Student: What is the target, and where does the binder sit?

Tutor: It is a cytidine deaminase from an unclassified Sphingopyxis, possibly just one domain. The site combines loops, helix ends and a little strand, offering exposed backbone, hydrophobic patches and charged side chains. Every structure and binding outcome here is a computed prediction, not a measurement.

Student: The target sequence is: MTEARDELIVAARDAASRAYAPYSGFHVGAALLLKNGDVVTGANVENASYGLTLCAETAAVAKIANEGWIGELAEVAIIGGRPDGDALLGSDPVNPCGRCRQILNEAAERSQTDILVHCASGDGMTVKTYKLSELLPAAFGPKDLGLIGD

Our starting binder, a 63-residue minibinder, is: SLAELRAQLEQRLEYAREEFGEEMEDYFQDSYPALLQRSGGNEPYAMNMAMEEMDAFFYLYGQ

Structure prediction before any mutation:
């Protein structure tokens, strides 16, 4: 059902309003659905030293990691765009960048789930859903380092 | 300059191909458009982010 996905996207949109994005002007929000039904959100936090920037997904995963929930991830929704008042502009779905695909993979492997990643356009009109494995043809993670079993 | 950033980015893509294979080069190339979009089209910002991403990967998995 798309209702649960749509609610997760709404949580991501709300998180995007809290983005700190002075360098790109682009607000991204992420919402993590946990196995117990809880939702944890994050927004991008940019830095003048661009390599120190935290993507929305990274901010959200850091929260669940700090709570001991790194192994509880079920699904992710991502939305982004340029703000225009209370709205986000943009018709193209926002995909995770390579760094965030790796961050999500760390949590997904710990959760033993090939999670669904819902990528929404800022205007909310287009959603494209992937399995994380479709975005990571050569992923490295805890299994590759021998820290957890297949 | 932007040209210098592009050259540095291309250097890293070549290193990814040589050390980890074409699949890893393709991964970084294929993920870059999403990064540029999320950077609001700010190419210097997107290229620096991409290079930091690749450098972290090379350090962790290239030992």
């Amino acid at each position: 059902m798309t209702e649960a996905r749509d609610e997760l996207i709404v949580a991501a949109r709300d998180a995007a309003s809290r983005a700190y994005a002075p360098y790109s002007g682009f607000h991204v929000g992420a919402a993590l659905l946990l196995k117990n039904g809880d939702v944890v959100t994050g927004a991008n936090v940019e830095n003048a030293s661009y390599g120190l920037t935290l993507c929305a997904e990274t901010a959200a995963v850091a929260k669940i990691a700090n709570e001991g929930w790194i192994g509880e991830l079920a699904e992710v929704a991502i939305i982004g765009g340029r703000p225009d008042g209370d709205a986000l502009l943009g018709s193209d779905p926002v995909n995770p960048c390579g760094r965030c695909r790796q961050i999500l993979n760390e949590a997904a492997e710990r959760s033993q789930t090939d999670i669904l990643v819902h990528c929404a356009s800022g205007d909310g009109m287009t959603v494209k859903t992937y399995k994380l494995s479709e975005l990571l043809p050569a992923a490295f993670g805890p299994k590759d380092l021998g820290l957890i079993g297949d | 300059s932007l040209a210098e950033l592009r050259a540095q980015l291309e250097q890293r893509l070549e290193y990814a191909r040589e050390e980890f294979g074409e699949e890893m080069e393709d991964y970084f190339q294929d993920s870059y458009p999403a990064l540029l979009q999320r950077s609001g089209g700010n190419e210097p910002y997107a290229m620096n982010m991409a290079m930091e991403e690749m450098d972290a990967f090379f350090y962790l998995y290239g030992q």

Each candidate alters the incumbent, the best design so far. Take glycine in place of loop residue Asn42 and arginine in place of Glu53, in helix 3. Asn42 hydrogen-bonds to the backbone of target Tyr23, and Glu53 to that of target Gly98 and Arg99. Does this cost us any predicted binding?

Tutor: Yes, binding is predicted to fall, and no reliable pose emerges. Those last two target residues begin a helix, where exposed amides welcome a carboxylate. Arginine probably suits them poorly, though either change could be responsible.

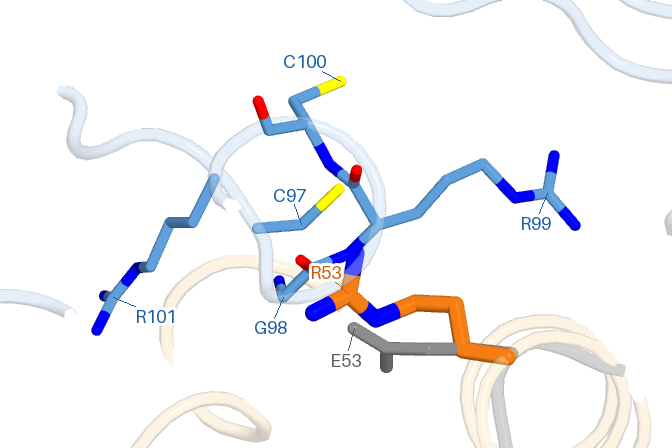
Arginine in place of Glu53, overlaid on the earlier pose near Gly98 and Arg99, with the old side chain gray, the new orange and target residues blue. These views use one predicted model apiece and draw its polar contacts as dashes; some don't hold up in repeat predictions, and the text doesn't count them.

Student: Try serine in place of Ala34, in helix 2, and tyrosine in place of Asn48, in helix 3. Ala34 grazes target Asn95, Pro96 and Arg101; Asn48 rests against target Tyr50. Where does this land?

Tutor: On par with the incumbent in predicted binding, so neither is kept. Both new residues touch the same partners, suggesting some tolerance here.

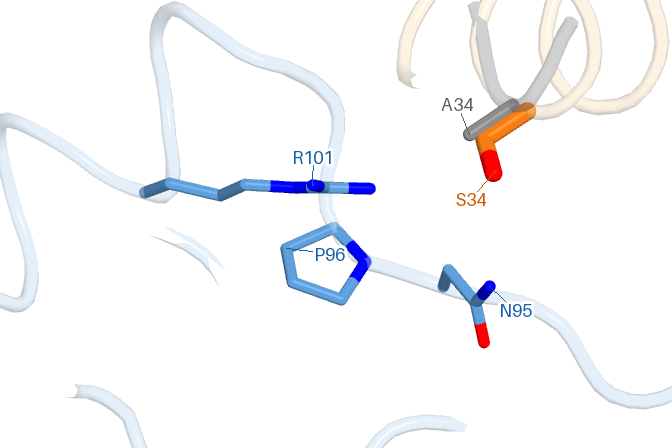
Serine in place of Ala34, with target Asn95, Pro96 and Arg101.

Student: Would lysine in place of both Leu35 and Glu53 be expected to raise or lower binding? Leu35, in helix 2, lies against target Cys97, beside the backbone Glu53 holds.

Tutor: Lower it, the prediction suggests, and the placement becomes uncertain. Losing a hydrophobic contact and reversing a charge are both plausible causes.

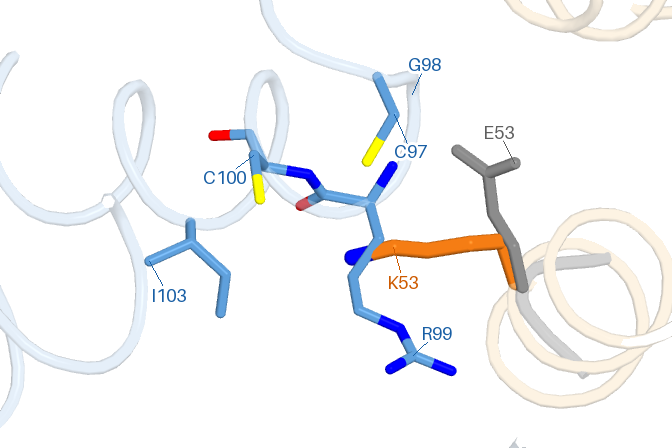
Lysine in place of Glu53, overlaid on the earlier pose near target Cys97, Gly98 and Arg99.

Student: Consider asparagine in place of Ser39, a helix 2 residue that just brushes target Ser24. How is it predicted to bind?

Tutor: More tightly, by prediction, and it becomes the incumbent. Asn39 also brushes target Glu46. Elsewhere, binder Asp30 gains a salt bridge to target Arg101, and binder Tyr27 and Ser31 add contacts with target Gly98. Binder Asn42 and Tyr45 lose touch with target Tyr23, and Tyr45 with Glu46. The benefit may come from this resettling.

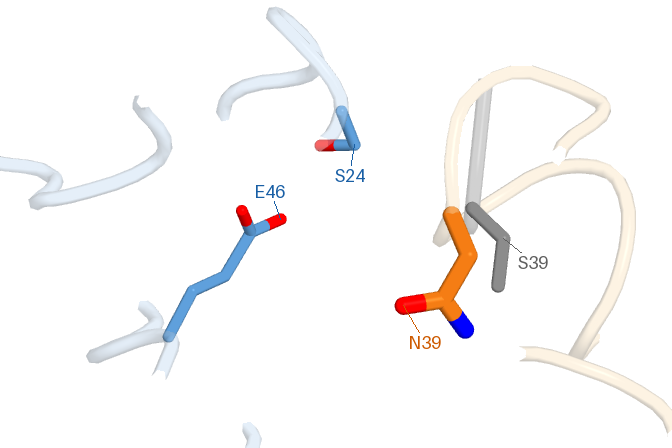
Asparagine in place of Ser39, with target Ser24 and Glu46.

Student: Now leucine in place of Met24, glutamate in place of both Arg38 and Asn48, and methionine in place of Leu60. Met24 contacts target Pro137 and Phe140, Asn48 hydrogen-bonds to target Tyr50, and Leu60 has no steady partner. Arg38, in helix 2, lies against target Val28 and Val94, pairs with Glu57 and bonds to Asn95's backbone. Is the binder less effective?

Tutor: Yes, far less in the prediction, with no dependable pose. I suspect repulsion between the new Glu38 and target Glu57, but nothing isolates it.

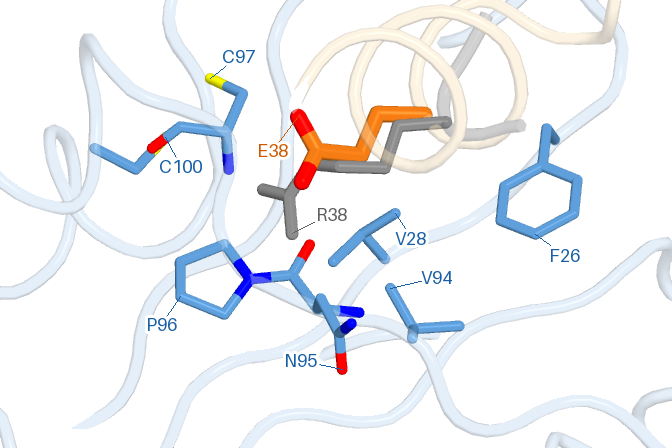
Glutamate in place of Arg38, overlaid on the earlier pose near target Val28, Val94 and Asn95.

Student: Does glycine in place of Ser1, which has no steady target contact, cost anything?

Tutor: No, predicted binding holds, and the incumbent stays. Gly1 finds no partner either. Some distant contacts with target Pro93 and Tyr50 fade, apparently harmlessly.

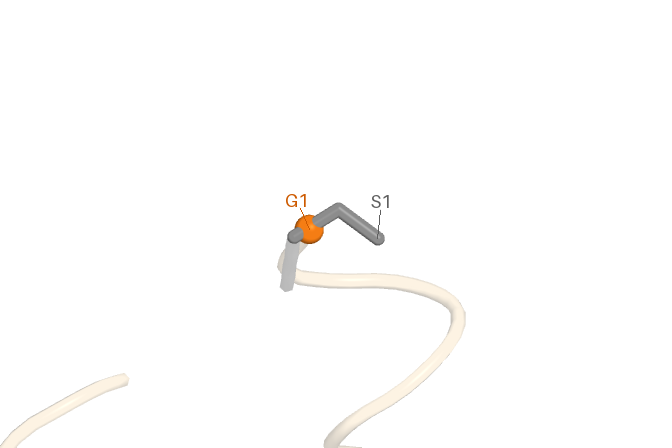
Glycine in place of Ser1, with no target residue close enough to draw.

Student: Take leucine in place of Met24 and glutamine in place of Asp30, Arg38 and Asn48. That involves their contacts with target Pro137, Arg101, Glu57 and Tyr50, respectively. Where does it land?

Tutor: Far below the incumbent in predicted binding, without a trustworthy pose. Neutral glutamine cannot form the salt bridges of Asp30 or Arg38, a likely cause, though the other changes may contribute.

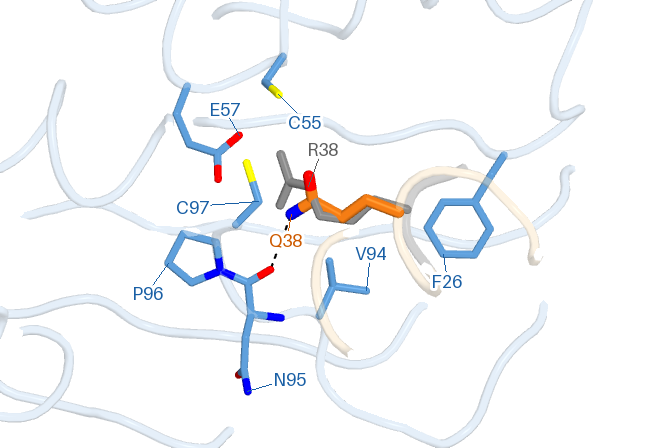
Glutamine in place of Arg38, with target Glu57, Val94 and Asn95.

Student: Would leucine in place of Glu53, alone, be predicted to raise or lower binding? The glutamate still bonds to the backbone of target Gly98 and Arg99.

Tutor: Lower it sharply, the prediction says, leaving the pose unresolved. This isolates the position. Leucine, like arginine and lysine, cannot accept hydrogen bonds through its side chain, which this helix end seems to need.

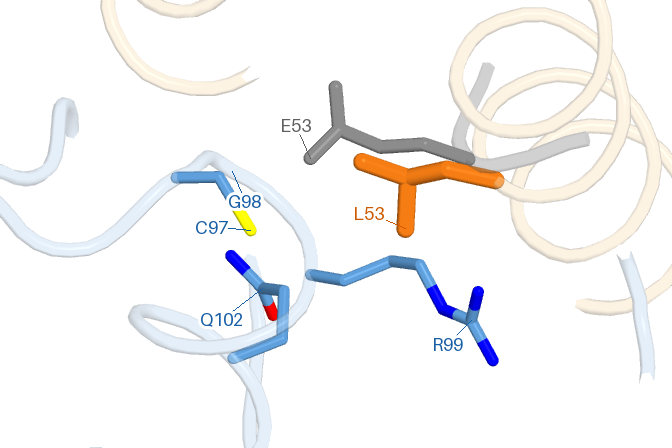
Leucine in place of Glu53, with target Gly98, Arg99 and Gln102.

Student: Describe the modelled binding with histidine in place of Arg38, the partner of target Glu57, Asn95 and the valines.

Tutor: It is predicted to be much weaker, with no settled placement. Histidine is shorter and mostly neutral, so it probably cannot replace the salt bridge.

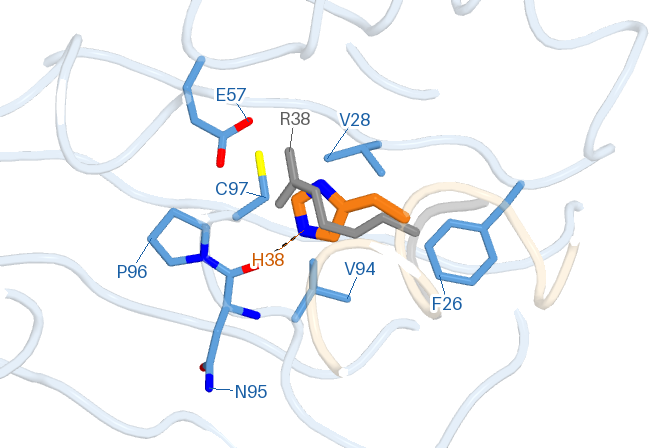
Histidine in place of Arg38, with target Val28, Glu57, Val94 and Asn95.

Student: Try histidine in place of Tyr27, serine in place of Leu35, threonine in place of Gln37 and aspartate in place of Glu52. On the target, Tyr27 covers Leu136 and Pro137 and bonds to Gly98 and Gln102; Leu35 meets Cys97; Gln37 touches Phe26 and Val94 and bonds to the Asp92 and Pro93 backbone; Glu52 touches Tyr50. Is this less effective?

Tutor: Yes, much less by prediction, and the pose is unreliable. Every replacement is smaller, so lost reach and packing are plausible, but no single change can be blamed.

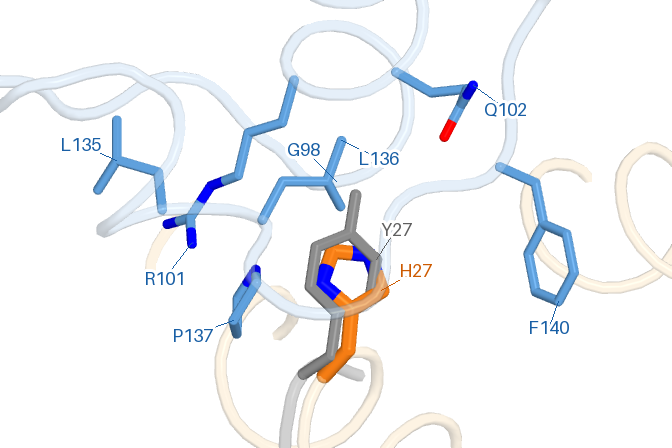
Histidine in place of Tyr27, with target Gly98, Gln102, Leu136 and Pro137.

Student: Next are glycine in place of Ser1, methionine in place of Leu13, alanine in place of Pro33 and lysine in place of Asn39. Only Asn39 touches the target, lightly, at Ser24 and Glu46. Is this expected to cost binding?

Tutor: No, it brings a large predicted gain, and all these changes carry forward. Lys39 lies along target Ser24 and forms a salt bridge with Glu46. Binder Tyr45 regains target Tyr23 and Glu46, while some contacts elsewhere lapse. The new charge pair is a likely contributor, and removing proline may steady helix 2.

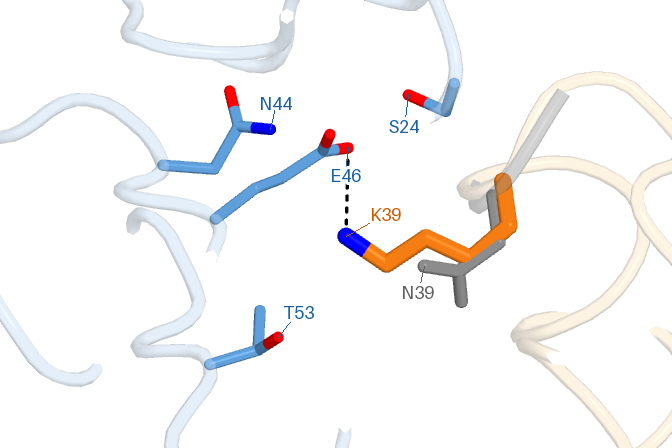
Lysine in place of Asn39, with target Ser24 and Glu46.

Student: Where does histidine in place of Tyr45 land? This helix 3 tyrosine nestles among target Tyr23, Glu46, Tyr50 and Thr53, hydrogen-bonding to the last.

Tutor: Below the incumbent in predicted binding. His45 keeps the hydrogen bond and touches target Glu46 and Tyr50, but loses packing against Tyr23 and Thr53. The smaller ring probably fills the space less well.

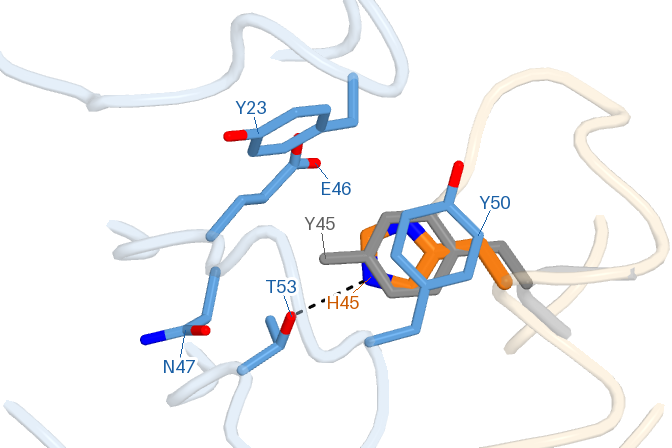
Histidine in place of Tyr45, with target Tyr23, Glu46, Tyr50 and Thr53.

Student: Would aspartate in place of Gly40 be expected to raise or lower binding? This loop glycine bonds through its backbone to target Arg82.

Tutor: Neither, by prediction, so glycine stays. Asp40 touches target Phe26 and trades the backbone bond for a salt bridge with Arg82, apparently an even exchange.

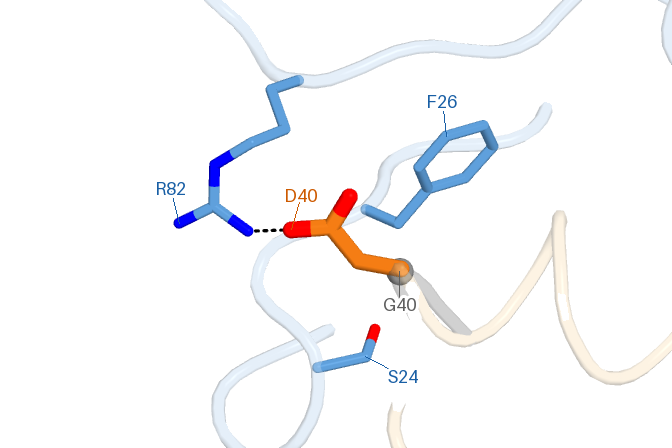
Aspartate in place of Gly40, with target Phe26 and Arg82.

Student: Describe the computed binding with asparagine in place of Lys39 and aspartate in place of Glu52. Lys39 pairs with target Glu46, while Glu52 now skims target Gly51.

Tutor: It is predicted to be weaker. The salt bridge goes, and binder Tyr45 again slips from target Tyr23 and Glu46. Asp52 keeps its light contact, so losing lysine is the likelier cause, though unproven.

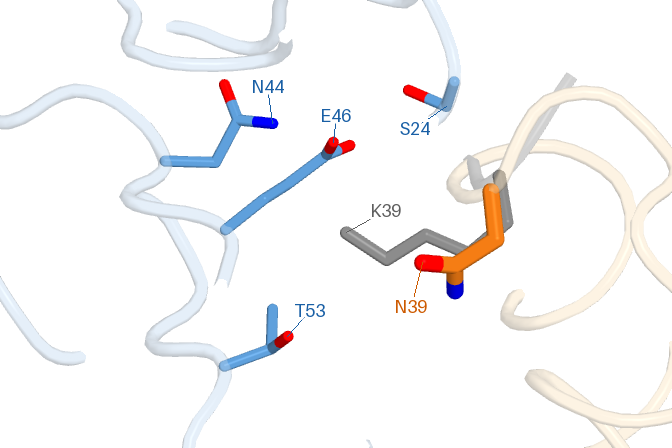
Asparagine in place of Lys39, with target Ser24 and Glu46.

Student: Consider threonine in place of Ser31, methionine in place of Ala34, alanine in place of Gly40 and arginine in place of Glu53. On the target, Ser31 bonds to Gly98's backbone, Ala34 meets Asn95, Gly40 bonds to Arg82, and Glu53 rests against Gly98. Is this less effective?

Tutor: Yes, far less in the prediction, with no credible pose. Each change adds bulk, so crowding is possible, and losing Glu53 fits the earlier setbacks.

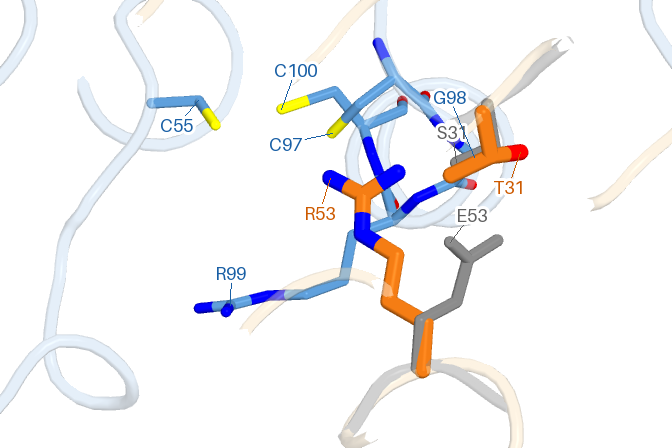
Arginine in place of Glu53 and threonine in place of Ser31, overlaid on the earlier pose near target Cys97, Gly98 and Arg99.

Student: Does tyrosine in place of Arg38 cost any predicted binding? The arginine still holds target Glu57, Asn95 and the valines.

Tutor: Yes, a large loss is predicted. Tyr38 keeps the valine contacts, adds target Asn44 and Cys55, and hydrogen-bonds to Glu57 and Ala56's backbone. But the salt bridge and Asn95 bond are gone. With histidine, glutamine and glutamate also faring badly, a long, positive side chain seems necessary.

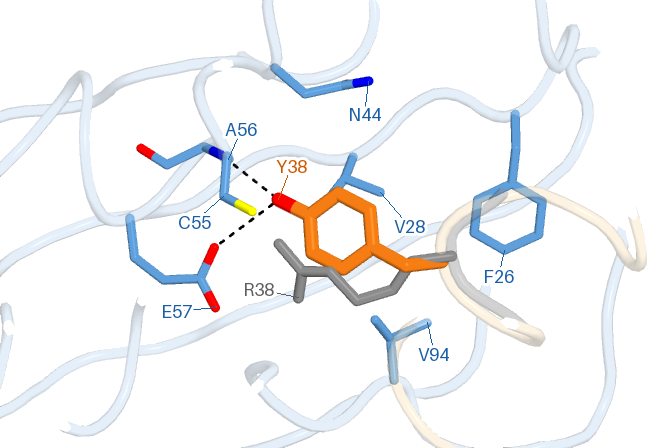
Tyrosine in place of Arg38, with target Val28, Cys55, Ala56, Glu57 and Val94.

Student: Where do we land with glutamate in place of Pro44 and isoleucine in place of Asn48, both in helix 3? Pro44 grazes target Tyr50, and Asn48 leans on it.

Tutor: Above the incumbent in predicted binding, so both are kept. Both new side chains lie against target Tyr50. Isoleucine may suit the ring's hydrophobic face, and glutamate adds reach, but their effects cannot be separated.

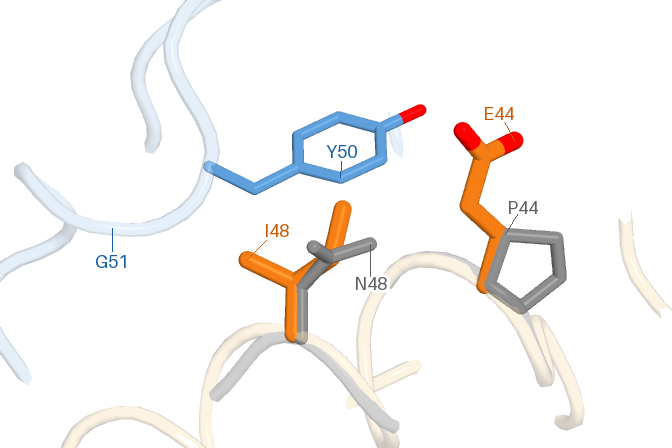
Isoleucine in place of Asn48 and glutamate in place of Pro44, with target Tyr50 and Gly51.

Student: Which design is best overall?

Tutor: That last candidate, predicted to bind far better than the start, with a confidently modelled interface. It carries Gly1, Met13, Ala33, Lys39, Glu44 and Ile48.

Its sequence is: GLAELRAQLEQRMEYAREEFGEEMEDYFQDSYAALLQRKGGNEEYAMIMAMEEMDAFFYLYGQ

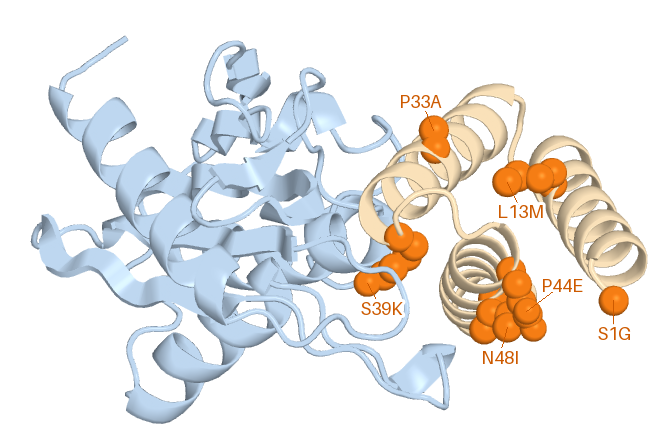
The final complex, with the target pale blue, the binder pale orange and side chains that differ from the start as orange spheres.

Student: So what does this target want from a binder?

Tutor: The predictions most clearly favor binder Arg38, reaching past the valines to target Glu57; Glu53, at the helix end formed by target Gly98 and Arg99; and a full-sized aromatic ring, Tyr45, beside target Tyr23 and Thr53. They also favor binder Lys39 opposite target Glu46, and Glu44 with Ile48 against target Tyr50, though these arrived alongside other changes.

Binder Tyr27, Asp30, Leu35 and Gln37 supply aromatic packing, a salt bridge, hydrophobic contact and backbone bonds, respectively, but none is tested alone. Binder positions 1 and 40 tolerate some change. The predictions argue against neutral or acidic residues at 38, hydrophobic or positive ones at 53, and a smaller ring at 45.